# Antibody substitutions at a helical face of YkoF

The surface covered by this antibody Fv centred on one helix of the target, the YkoF putative domain of a bacterial thiamin/hydroxymethyl pyrimidine-binding protein. That helix presented acidic, hydrophobic and basic side chains, with loops and a second helix alongside. None of these antibodies was made or assayed, so every structure and binding effect is a computed prediction.

Target: MLITAQFSIYPLKVENYGDYVYDTVRIVKSFGLDVTVGPTSSVTYGDSELIFKAFNEVMRQFEGKVHFVFVITLSNACPKP

Starting design: VH: QVHLVQSGSELKKPGASVKVSCKASGYASDILEMKWVRQAPGQGLEWMGWIYILTGKPAYAQGFTGRFVFSLDTSVDTAFLEISSLKTEDTGIYYCATEPGGDEDPDDPSLGDKDVWGRGTLVTVSS VL: QSVLTQPPSASGTPGQSVNISCSGSSSKFGNRRVYWYQQLPGTAPKLLIYRPNIRLSGVPDRFSGSKSDTSASLAISGLRSEDEADYYCATDNIEDDEALFGGGTKLTVL

In silico complex, binder last:
């Protein structure tokens, strides 16, 4: 189904947290998803199965490297951006 | 470590086409995109754009949206740059490059190479 | 044509320090990552500096970078003959699919 996803990642106990934020957006974009980067969070729109695959890849690439909080808000009620 | 092996030099006439290959080896499953860079003789580096490995979706820099096509063959871990309707100003060295993700260990700096380039492919276009 | 401006050449003697500048509009630098590449004669470029102040593994600490809204600088202290190369600044921006190189600076060590 088509959804809007707002997401932010909060790496814990690292000095280079901006690199993880940057890489999160790069990974989501590598799935062919457009990403709008905001000051506190980012937004993507697309097929829910594809978006969940992208988020899973984010977690896979950070596994064993950094502890994080990944905040995700999903809606099927938003118009296509 | 990821290694990029590019195809050999090409000598072409104006109007022909060329296809440059860039084969990834090592931990190729950790790369997200393959970038293409042009360097004309005696000139600087130009980003041509990139292709996303997982989807095959290309992104072309301004000035490279016409005769230039990026593609993939994931069965052999190879990216391609095709240039059609070759012009003499297309003469130059064409590099593929990538930033490997994933395996950086801050306690082992030998694994910290974040930027990998092919050796380049010389394309010469002359009559 | 490149939108990032570098001096076409720079020079120094062994043991001296040199700065290589990279300038552009605030829209080219703003929140963008800035990189520094070294290209030795006849070889592919090599990334030295990531996010203007982070050296990659194996890059000597005599290489350093800085950035403002409209410019970046690569500083090389204790010059050695092996530092003779072309140096490029570059930017990218994850908000769009745009990356840029500077025009390059040829460093000569006399």
């Amino acid at each position: 189904m088509l959804i809007t996803a707002q997401f932010s990642i909060y790496p814990l106990k690292v000095e280079n947290y901006g690199d993880y934020v940057y890489d999160t957006v790069r990974i989501v974009k590598s799935f062919g998803l457009d990403v709008t980067v905001g000051p506190t969070s980012s937004v993507t729109y697309g097929d829910s199965e594809l978006i969940f695959k992208a988020f899973n890849e984010v977690m896979r690439q950070f596994e064993g490297k950094v502890h994080f909080v990944f905040v995700i808000t999903l809606s099927n009620a938003c118009p296509k951006p | 470590q990821v290694h990029l092996v590019q195809s050999g030099s090409e000598l072409k006439k104006p109007g022909a086409s060329v296809k440059v290959s860039c084969k990834a080896s090592g931990y190729a499953s950790d790369i997200l995109e393959m970038k293409w860079v042009r360097q004309a003789p005696g000139q600087g580096l130009e980003w041509m754009g990139w292709i996303y490995i997982l989807t095959g979706k290309p992104a072309y820099a301004q000035g490279f949206t016409g005769r230039f096509v990026f593609s993939l063959d994931t069965s052999v871990d190879t990216a391609f740059l095709e240039i059609s309707s070759l012009k003499t100003e297309d003469t130059g060295i064409y590099y593929c490059a990538t930033e490997p993700g994933g395996d950086e260990d801050p306690d082992d700096p030998s694994l910290g190479d974040k930027d990998v380039w092919g050796r380049g492919t010389l394309v010469t276009v002359s009559s | 044509q490149s939108v990032l401006t570098q001096p076409p050449s720079a020079s120094g003697t062994p043991g001296q320090s040199v700065n290589i500048s990279c300038s552009g509009s605030s829209s080219k630098f703003g929140n963008r990552r800035v990189y520094w590449y070294q290209q030795l004669p006849g070889t592919a470029p090599k990334l030295l500096i990531y996010r203007p102040n982070i050296r990659l593994s194996g890059v000597p600490d005599r290489f350093s970078g800085s950035k403002s809204d409209t410019s970046a600088s690569l500083a090389i202290s204790g010059l050695r003959s092996e530092d003779e190369a072309d140096y490029y600044c570059a930017t990218d921006n994850i908000e769009d699919d745009e990356a840029l190189f500077g025009g390059g600076t040829k460093l000569t060590v006399l």

Antibody residues are marked HC (heavy chain) or LC (light chain), and unmarked residues belong to the target. Numbering is sequential along each chain.

In the starting model, LC R33 and LC R51 formed salt bridges with D19, HC E33 and HC E99 with R26, and LC D97 with K29. LC I94 lay against Y22 and V25, HC L32 against I27 and S30, and CDR-H2 covered the end of the helix at S30 and F31. Each mutant was built on the best design so far and compared with it.

## 1. HC G101->I

HC G101->I was predicted to boost binding and was kept. The glycine in CDR-H3 had only grazed K65, whereas isoleucine packed against D23 and I27. HC L32 and HC E99 also settled against R26, although HC E99 came near the like charge of D23. Covering hydrophobic I27 with a branched side chain probably outweighed that repulsion.

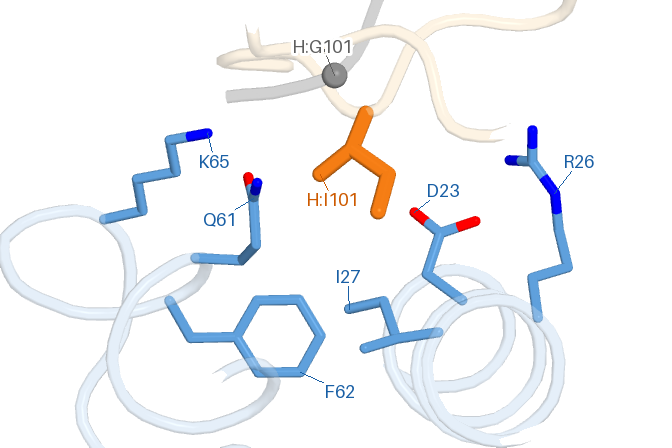
HC G101->I beside D23, R26, I27 and Q61, with the old side chain gray, the new one orange and target residues blue. Dashes in these pictures mark polar contacts in a single prediction; the discussion ignores those that don't recur across predictions.

## 2. HC P109->Y

HC P109->Y left predicted binding essentially unchanged and was not kept. The proline had brushed N16, and the tyrosine found no lasting partner. HC E104 moved away from the like charge of D19, with no evident benefit.

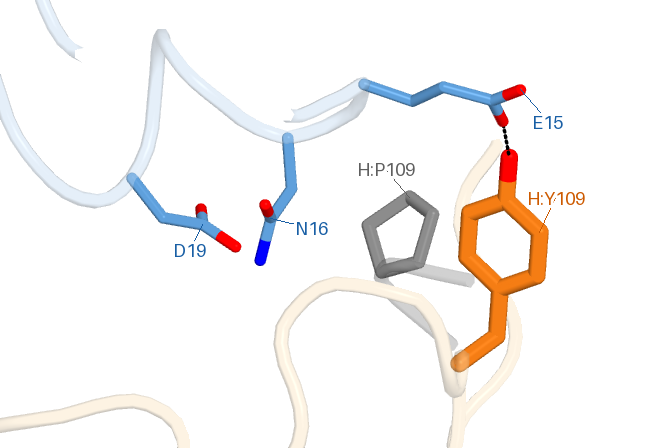
HC P109->Y near E15, N16 and D19.

## 3. HC T55->S

HC T55->S was predicted to boost binding greatly, and this mutant became the best design so far. Threonine had simply rested on F31. Serine kept that contact and hydrogen-bonded to the S30 backbone through both its own backbone and its hydroxyl. Elsewhere, LC E95 gained hydrogen bonds to K29 and the V37 backbone and packed against T36.

Carbonyls at the end of a helix lack their usual partners, so removing a methyl group may have let CDR-H2 approach closely enough to supply one.

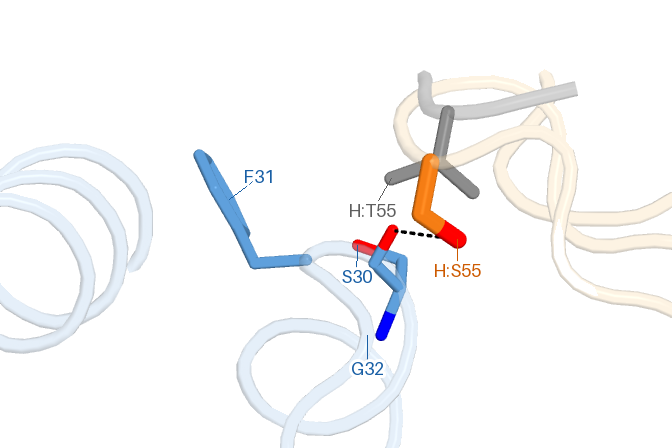
HC T55->S beside S30, F31 and G32.

## 4. HC L32->E/E33->D

The double substitution HC L32->E/E33->D was predicted to diminish binding sharply and was discarded. Leucine had packed against R26, I27 and S30. Glutamate still met I27 and hydrogen-bonded to S30, but it left R26 and brought a negative charge close to E57. HC D33 preserved the salt bridge with R26. Repulsion at HC 32 was therefore the likelier cause, though the substitutions were not tested separately.

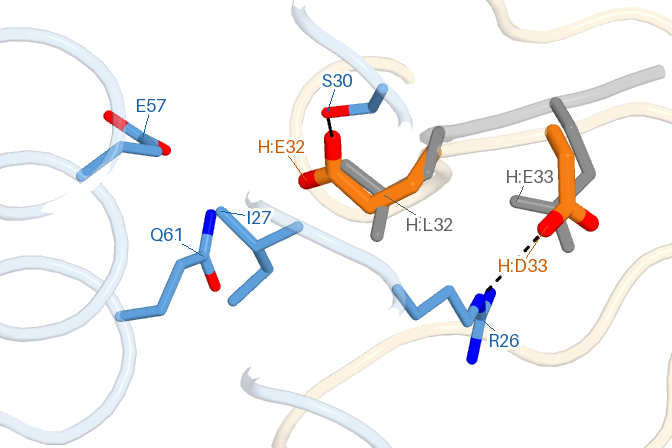
HC L32->E/E33->D with R26, I27, S30 and E57.

## 5. LC N93->D

LC N93->D made no appreciable difference to predicted binding and was set aside. Neither side chain engaged the target consistently, so the added charge in CDR-L3 apparently had nothing to pair with.

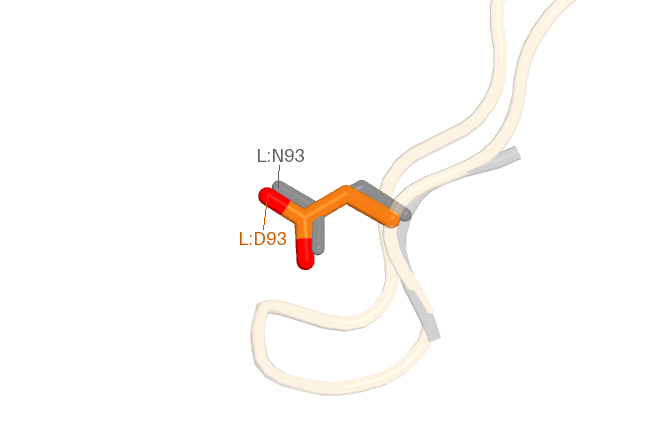
LC N93->D, with no target residue near enough to be shown.

## 6. LC D97->A

With LC D97->A, predicted binding was greatly diminished, and the aspartate was retained. Its salt bridge with K29 gave way to a glancing contact from alanine. LC I94 also lost its packing against R26, and LC E95 against T36. The charge pair probably helped seat the rest of CDR-L3 as well as attracting K29.

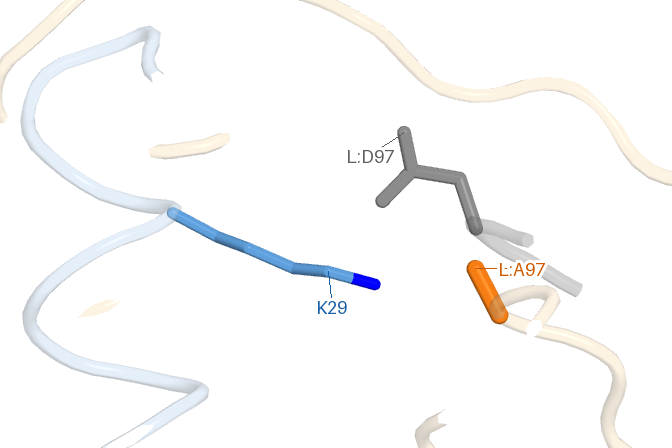
LC D97->A beside K29.

## 7. HC D113->I

HC D113->I was predicted to be about neutral for binding and was not adopted. Neither residue made a persistent target contact. HC E104 picked up a hydrogen bond to N16, without a clear gain.

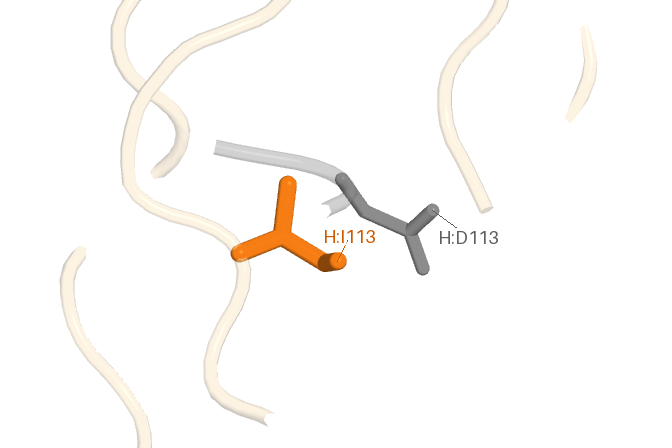
HC D113->I, with no target residue within drawing range.

## 8. HC E99->Y/I101->T

Together, HC E99->Y/I101->T were predicted to diminish binding, and both were dropped. HC Y99 kept the backbone hydrogen bond to R26 and removed the like charge near D23. HC T101 hydrogen-bonded to Q61 but gave up the isoleucine's packing against D23, I27 and Q61. Losing that nonpolar cover was a plausible cause, although the tyrosine may have contributed.

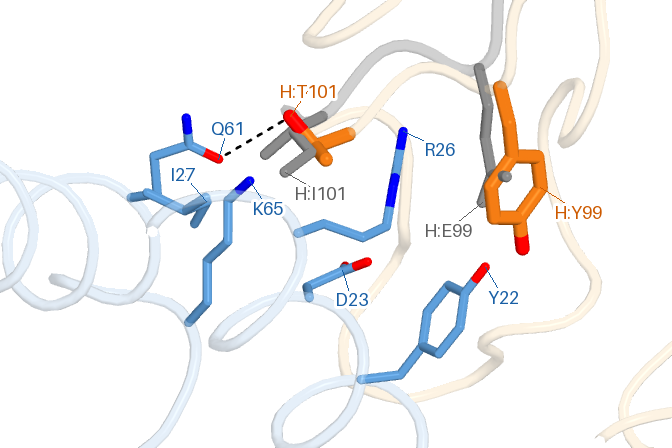
HC E99->Y/I101->T with D23, R26, I27 and Q61.

## 9. HC S55->N

HC S55->N was predicted to diminish binding, so serine stayed. Asparagine made neither of the serine's hydrogen bonds to S30 and only skimmed S30, F31 and G32. HC K57 lost its salt bridge with D34, and LC E95 lost contacts with K29 and T36. New hydrogen bonds from LC Y35 to Y22 and from the LC N93 backbone to K29 did not compensate. Polarity alone seemed insufficient here, perhaps because asparagine, like threonine, was too bulky.

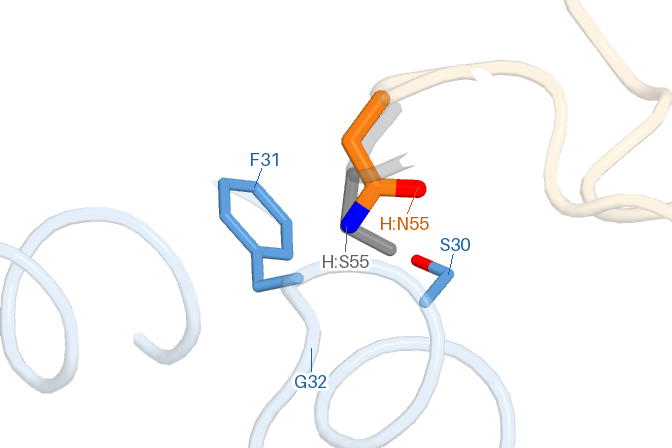
HC S55->N beside S30, F31 and G32.

## 10. HC G102->A/P106->A

Predicted binding held steady with HC G102->A/P106->A, and the pair was not carried forward. HC 102 moved from the fringe of Q61 and K65 to pack against D19 and Y20, with a hydrogen bond from its backbone to D23. HC 106 still grazed N16 but no longer Y20. The new contacts did not explain the flat result.

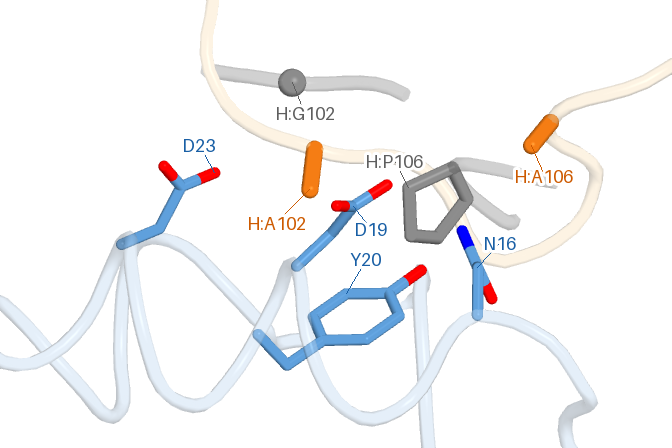
HC G102->A/P106->A near N16, D19, Y20 and D23, with the old antibody overlaid on the new pose.

## 11. HC G102->Q

HC G102->Q was predicted neither to boost nor to diminish binding, and glycine remained. Glutamine made only a faint contact with K65, much as glycine had with Q61 and K65. HC D103 gained packing against K65 and HC K114 a salt bridge with D23, which suggested that CDR-H3 could adopt several comparable arrangements.

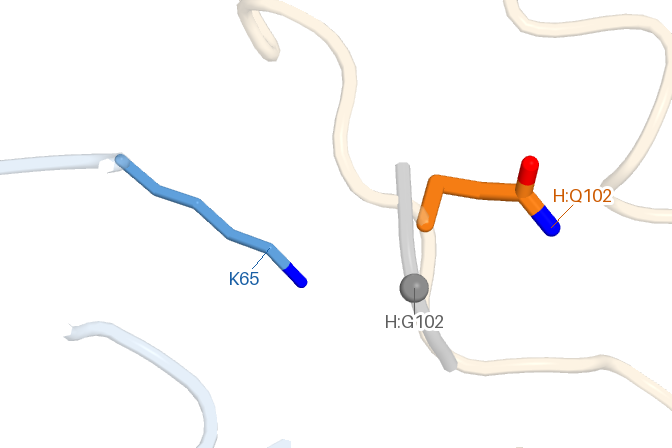
HC G102->Q beside K65.

## 12. HC D107->T

HC D107->T had little predicted effect on binding and was left out. Both side chains stayed clear of the target. The HC E104 backbone reached N16, but a hydrogen bond to that residue again brought no clear advantage.

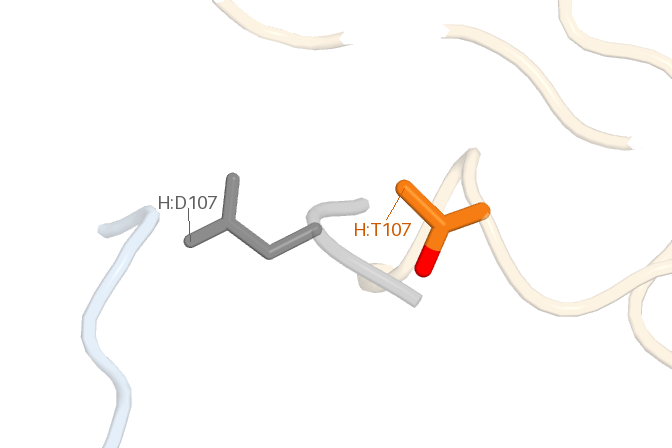
HC D107->T, with the old antibody overlaid on the new pose and no target residue close enough to show.

## 13. HC L32->Y/LC I94->V

The combination HC L32->Y/LC I94->V was predicted to boost binding, and both substitutions entered the best design so far. Tyrosine gave up the leucine's contact with R26 but still covered I27 and S30. It also reached the second helix, packing against E57 and hydrogen-bonding to E57 and Q61. The backbones of HC Y32, HC I53 and HC L54 all gained hydrogen bonds to S30.

LC V94 retained the packing against Y22, V25 and R26 and added a backbone hydrogen bond to K29. This mutant alone could not divide the credit between the substitutions.

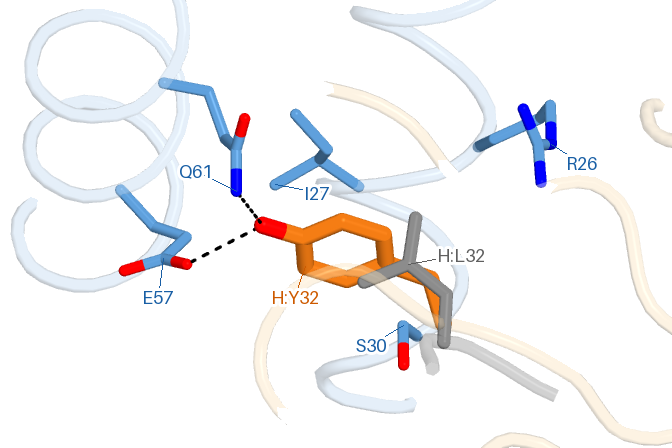
HC L32->Y with R26, I27, S30, E57 and Q61.

## 14. HC E104->V

After HC E104->V, predicted binding was much the same, and the substitution was not kept. Glutamate had sat near acidic D19 and D23, while valine had no stable target contact. The repulsion may have been weak to begin with, as it often is when water screens the charges.

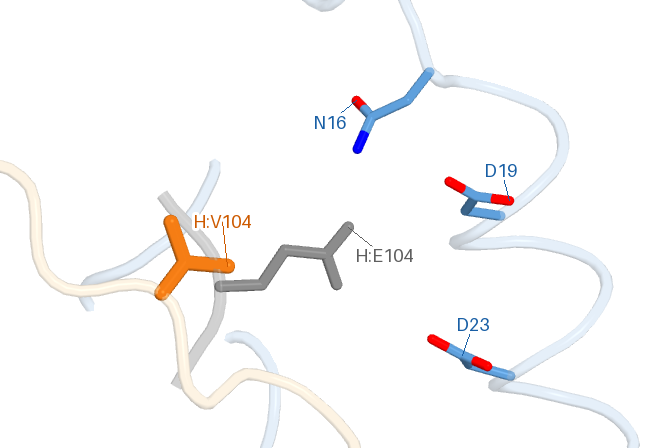
HC E104->V near N16, D19 and D23.

## 15. HC L54->H/LC R33->Y

HC L54->H/LC R33->Y produced no real change in predicted binding and was passed over. Histidine kept the packing against S30 and F31 and the backbone-to-backbone bond with S30. Other backbone hydrogen bonds disappeared, from HC 32, 53 and 54 to S30 and from LC E95 to K29.

LC Y33 still lay against Y22 but could not form the arginine's salt bridge with D19. New salt bridges, from HC K114 to D19 and from LC R51 to D23, may have offset these losses.

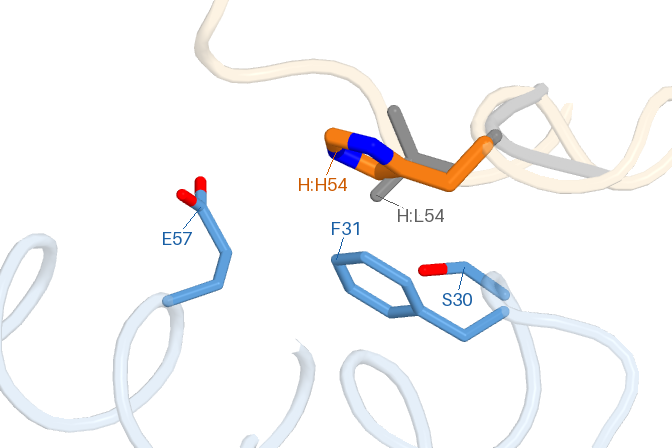
HC L54->H beside S30, F31 and E57.

## 16. HC S55->I/LC Y50->A

HC S55->I/LC Y50->A was predicted to diminish binding and was rejected. Isoleucine packed against F31 but lost the serine's hydrogen bonds to S30, and HC Y32, HC I53 and HC L54 lost backbone bonds to S30 too. Alanine at framework position LC 50 removed both packing and a hydrogen bond with D19.

HC P106 gained contact with V14, and the LC N93 and LC D96 backbones with K29, but these did not make up the difference. The result fitted a preference for serine at HC 55, although either substitution could have been responsible.

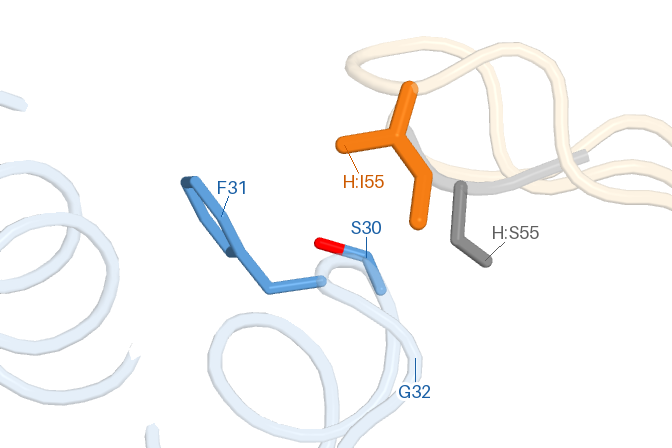
HC S55->I beside S30, F31 and G32.

## 17. HC Y32->K

HC Y32->K was predicted to diminish binding severely, so tyrosine stayed. Lysine formed a salt bridge with E57 and packed against I27 and Q61, and the HC S29 backbone also reached Q61. However, HC 32 lost its contacts with S30 and its hydrogen bond to Q61, while HC I53 and HC L54 lost their backbone bonds to S30. A complementary charge apparently could not replace a ring that both covered the helix and supported the seating of CDR-H2.

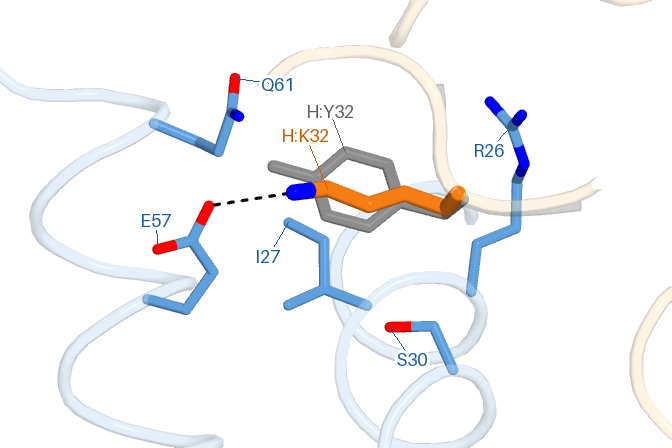
HC Y32->K with I27, S30, E57 and Q61.

## 18. HC Y32->L

The reversion HC Y32->L was predicted to diminish binding and was not kept. Leucine returned to R26, I27 and S30, without the hydrogen bonds to E57 and Q61, and the backbone bonds from HC 32, 53 and 54 to S30 vanished. Because LC V94 remained in place, this comparison isolated a benefit from the tyrosine. Any separate benefit from the valine was unresolved.

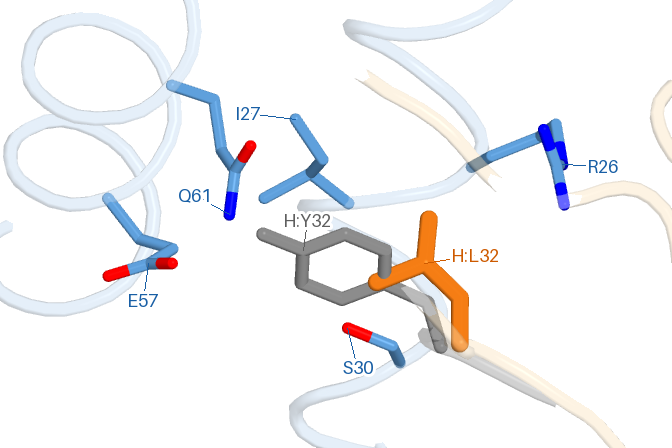
HC Y32->L with R26, I27, S30, E57 and Q61.

## The final design and what the predictions favored

The best design overall was mutant 13, carrying HC L32->Y/T55->S/G101->I and LC I94->V. It was predicted to bind far more strongly than the starting design, and its interface was modelled with confidence.

Final design: VH: QVHLVQSGSELKKPGASVKVSCKASGYASDIYEMKWVRQAPGQGLEWMGWIYILSGKPAYAQGFTGRFVFSLDTSVDTAFLEISSLKTEDTGIYYCATEPIGDEDPDDPSLGDKDVWGRGTLVTVSS VL: QSVLTQPPSASGTPGQSVNISCSGSSSKFGNRRVYWYQQLPGTAPKLLIYRPNIRLSGVPDRFSGSKSDTSASLAISGLRSEDEADYYCATDNVEDDEALFGGGTKLTVL

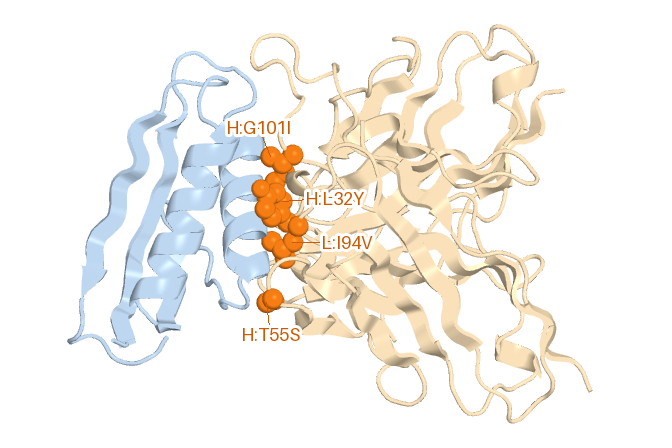
The whole final complex, with the target pale blue, the antibody pale orange and side chains that differ from the start as orange spheres.

The predictions favored a close fit around S30 and F31. At HC 55 that meant a small side chain with a hydroxyl able to bond to the S30 backbone. At HC 32 it meant tyrosine, with its ring over I27 and S30 and its hydroxyl toward E57 and Q61. They also favored hydrophobic isoleucine at HC 101 against I27, and an acidic residue at LC 97 opposite K29.

The final model also relied on HC E33 pairing with R26, LC V94 covering Y22 and V25, and LC R33, LC Y50 and LC R51 surrounding D19, though none of these was tested alone. Substitutions at LC 93 and HC 102, 104, 106, 107, 109 and 113 offered little, even when new contacts appeared.

The predictions argued against side chains larger than serine at HC 55, a charge at HC 32 (most clearly lysine), giving up the packing at HC 101, and breaking the salt bridge with K29.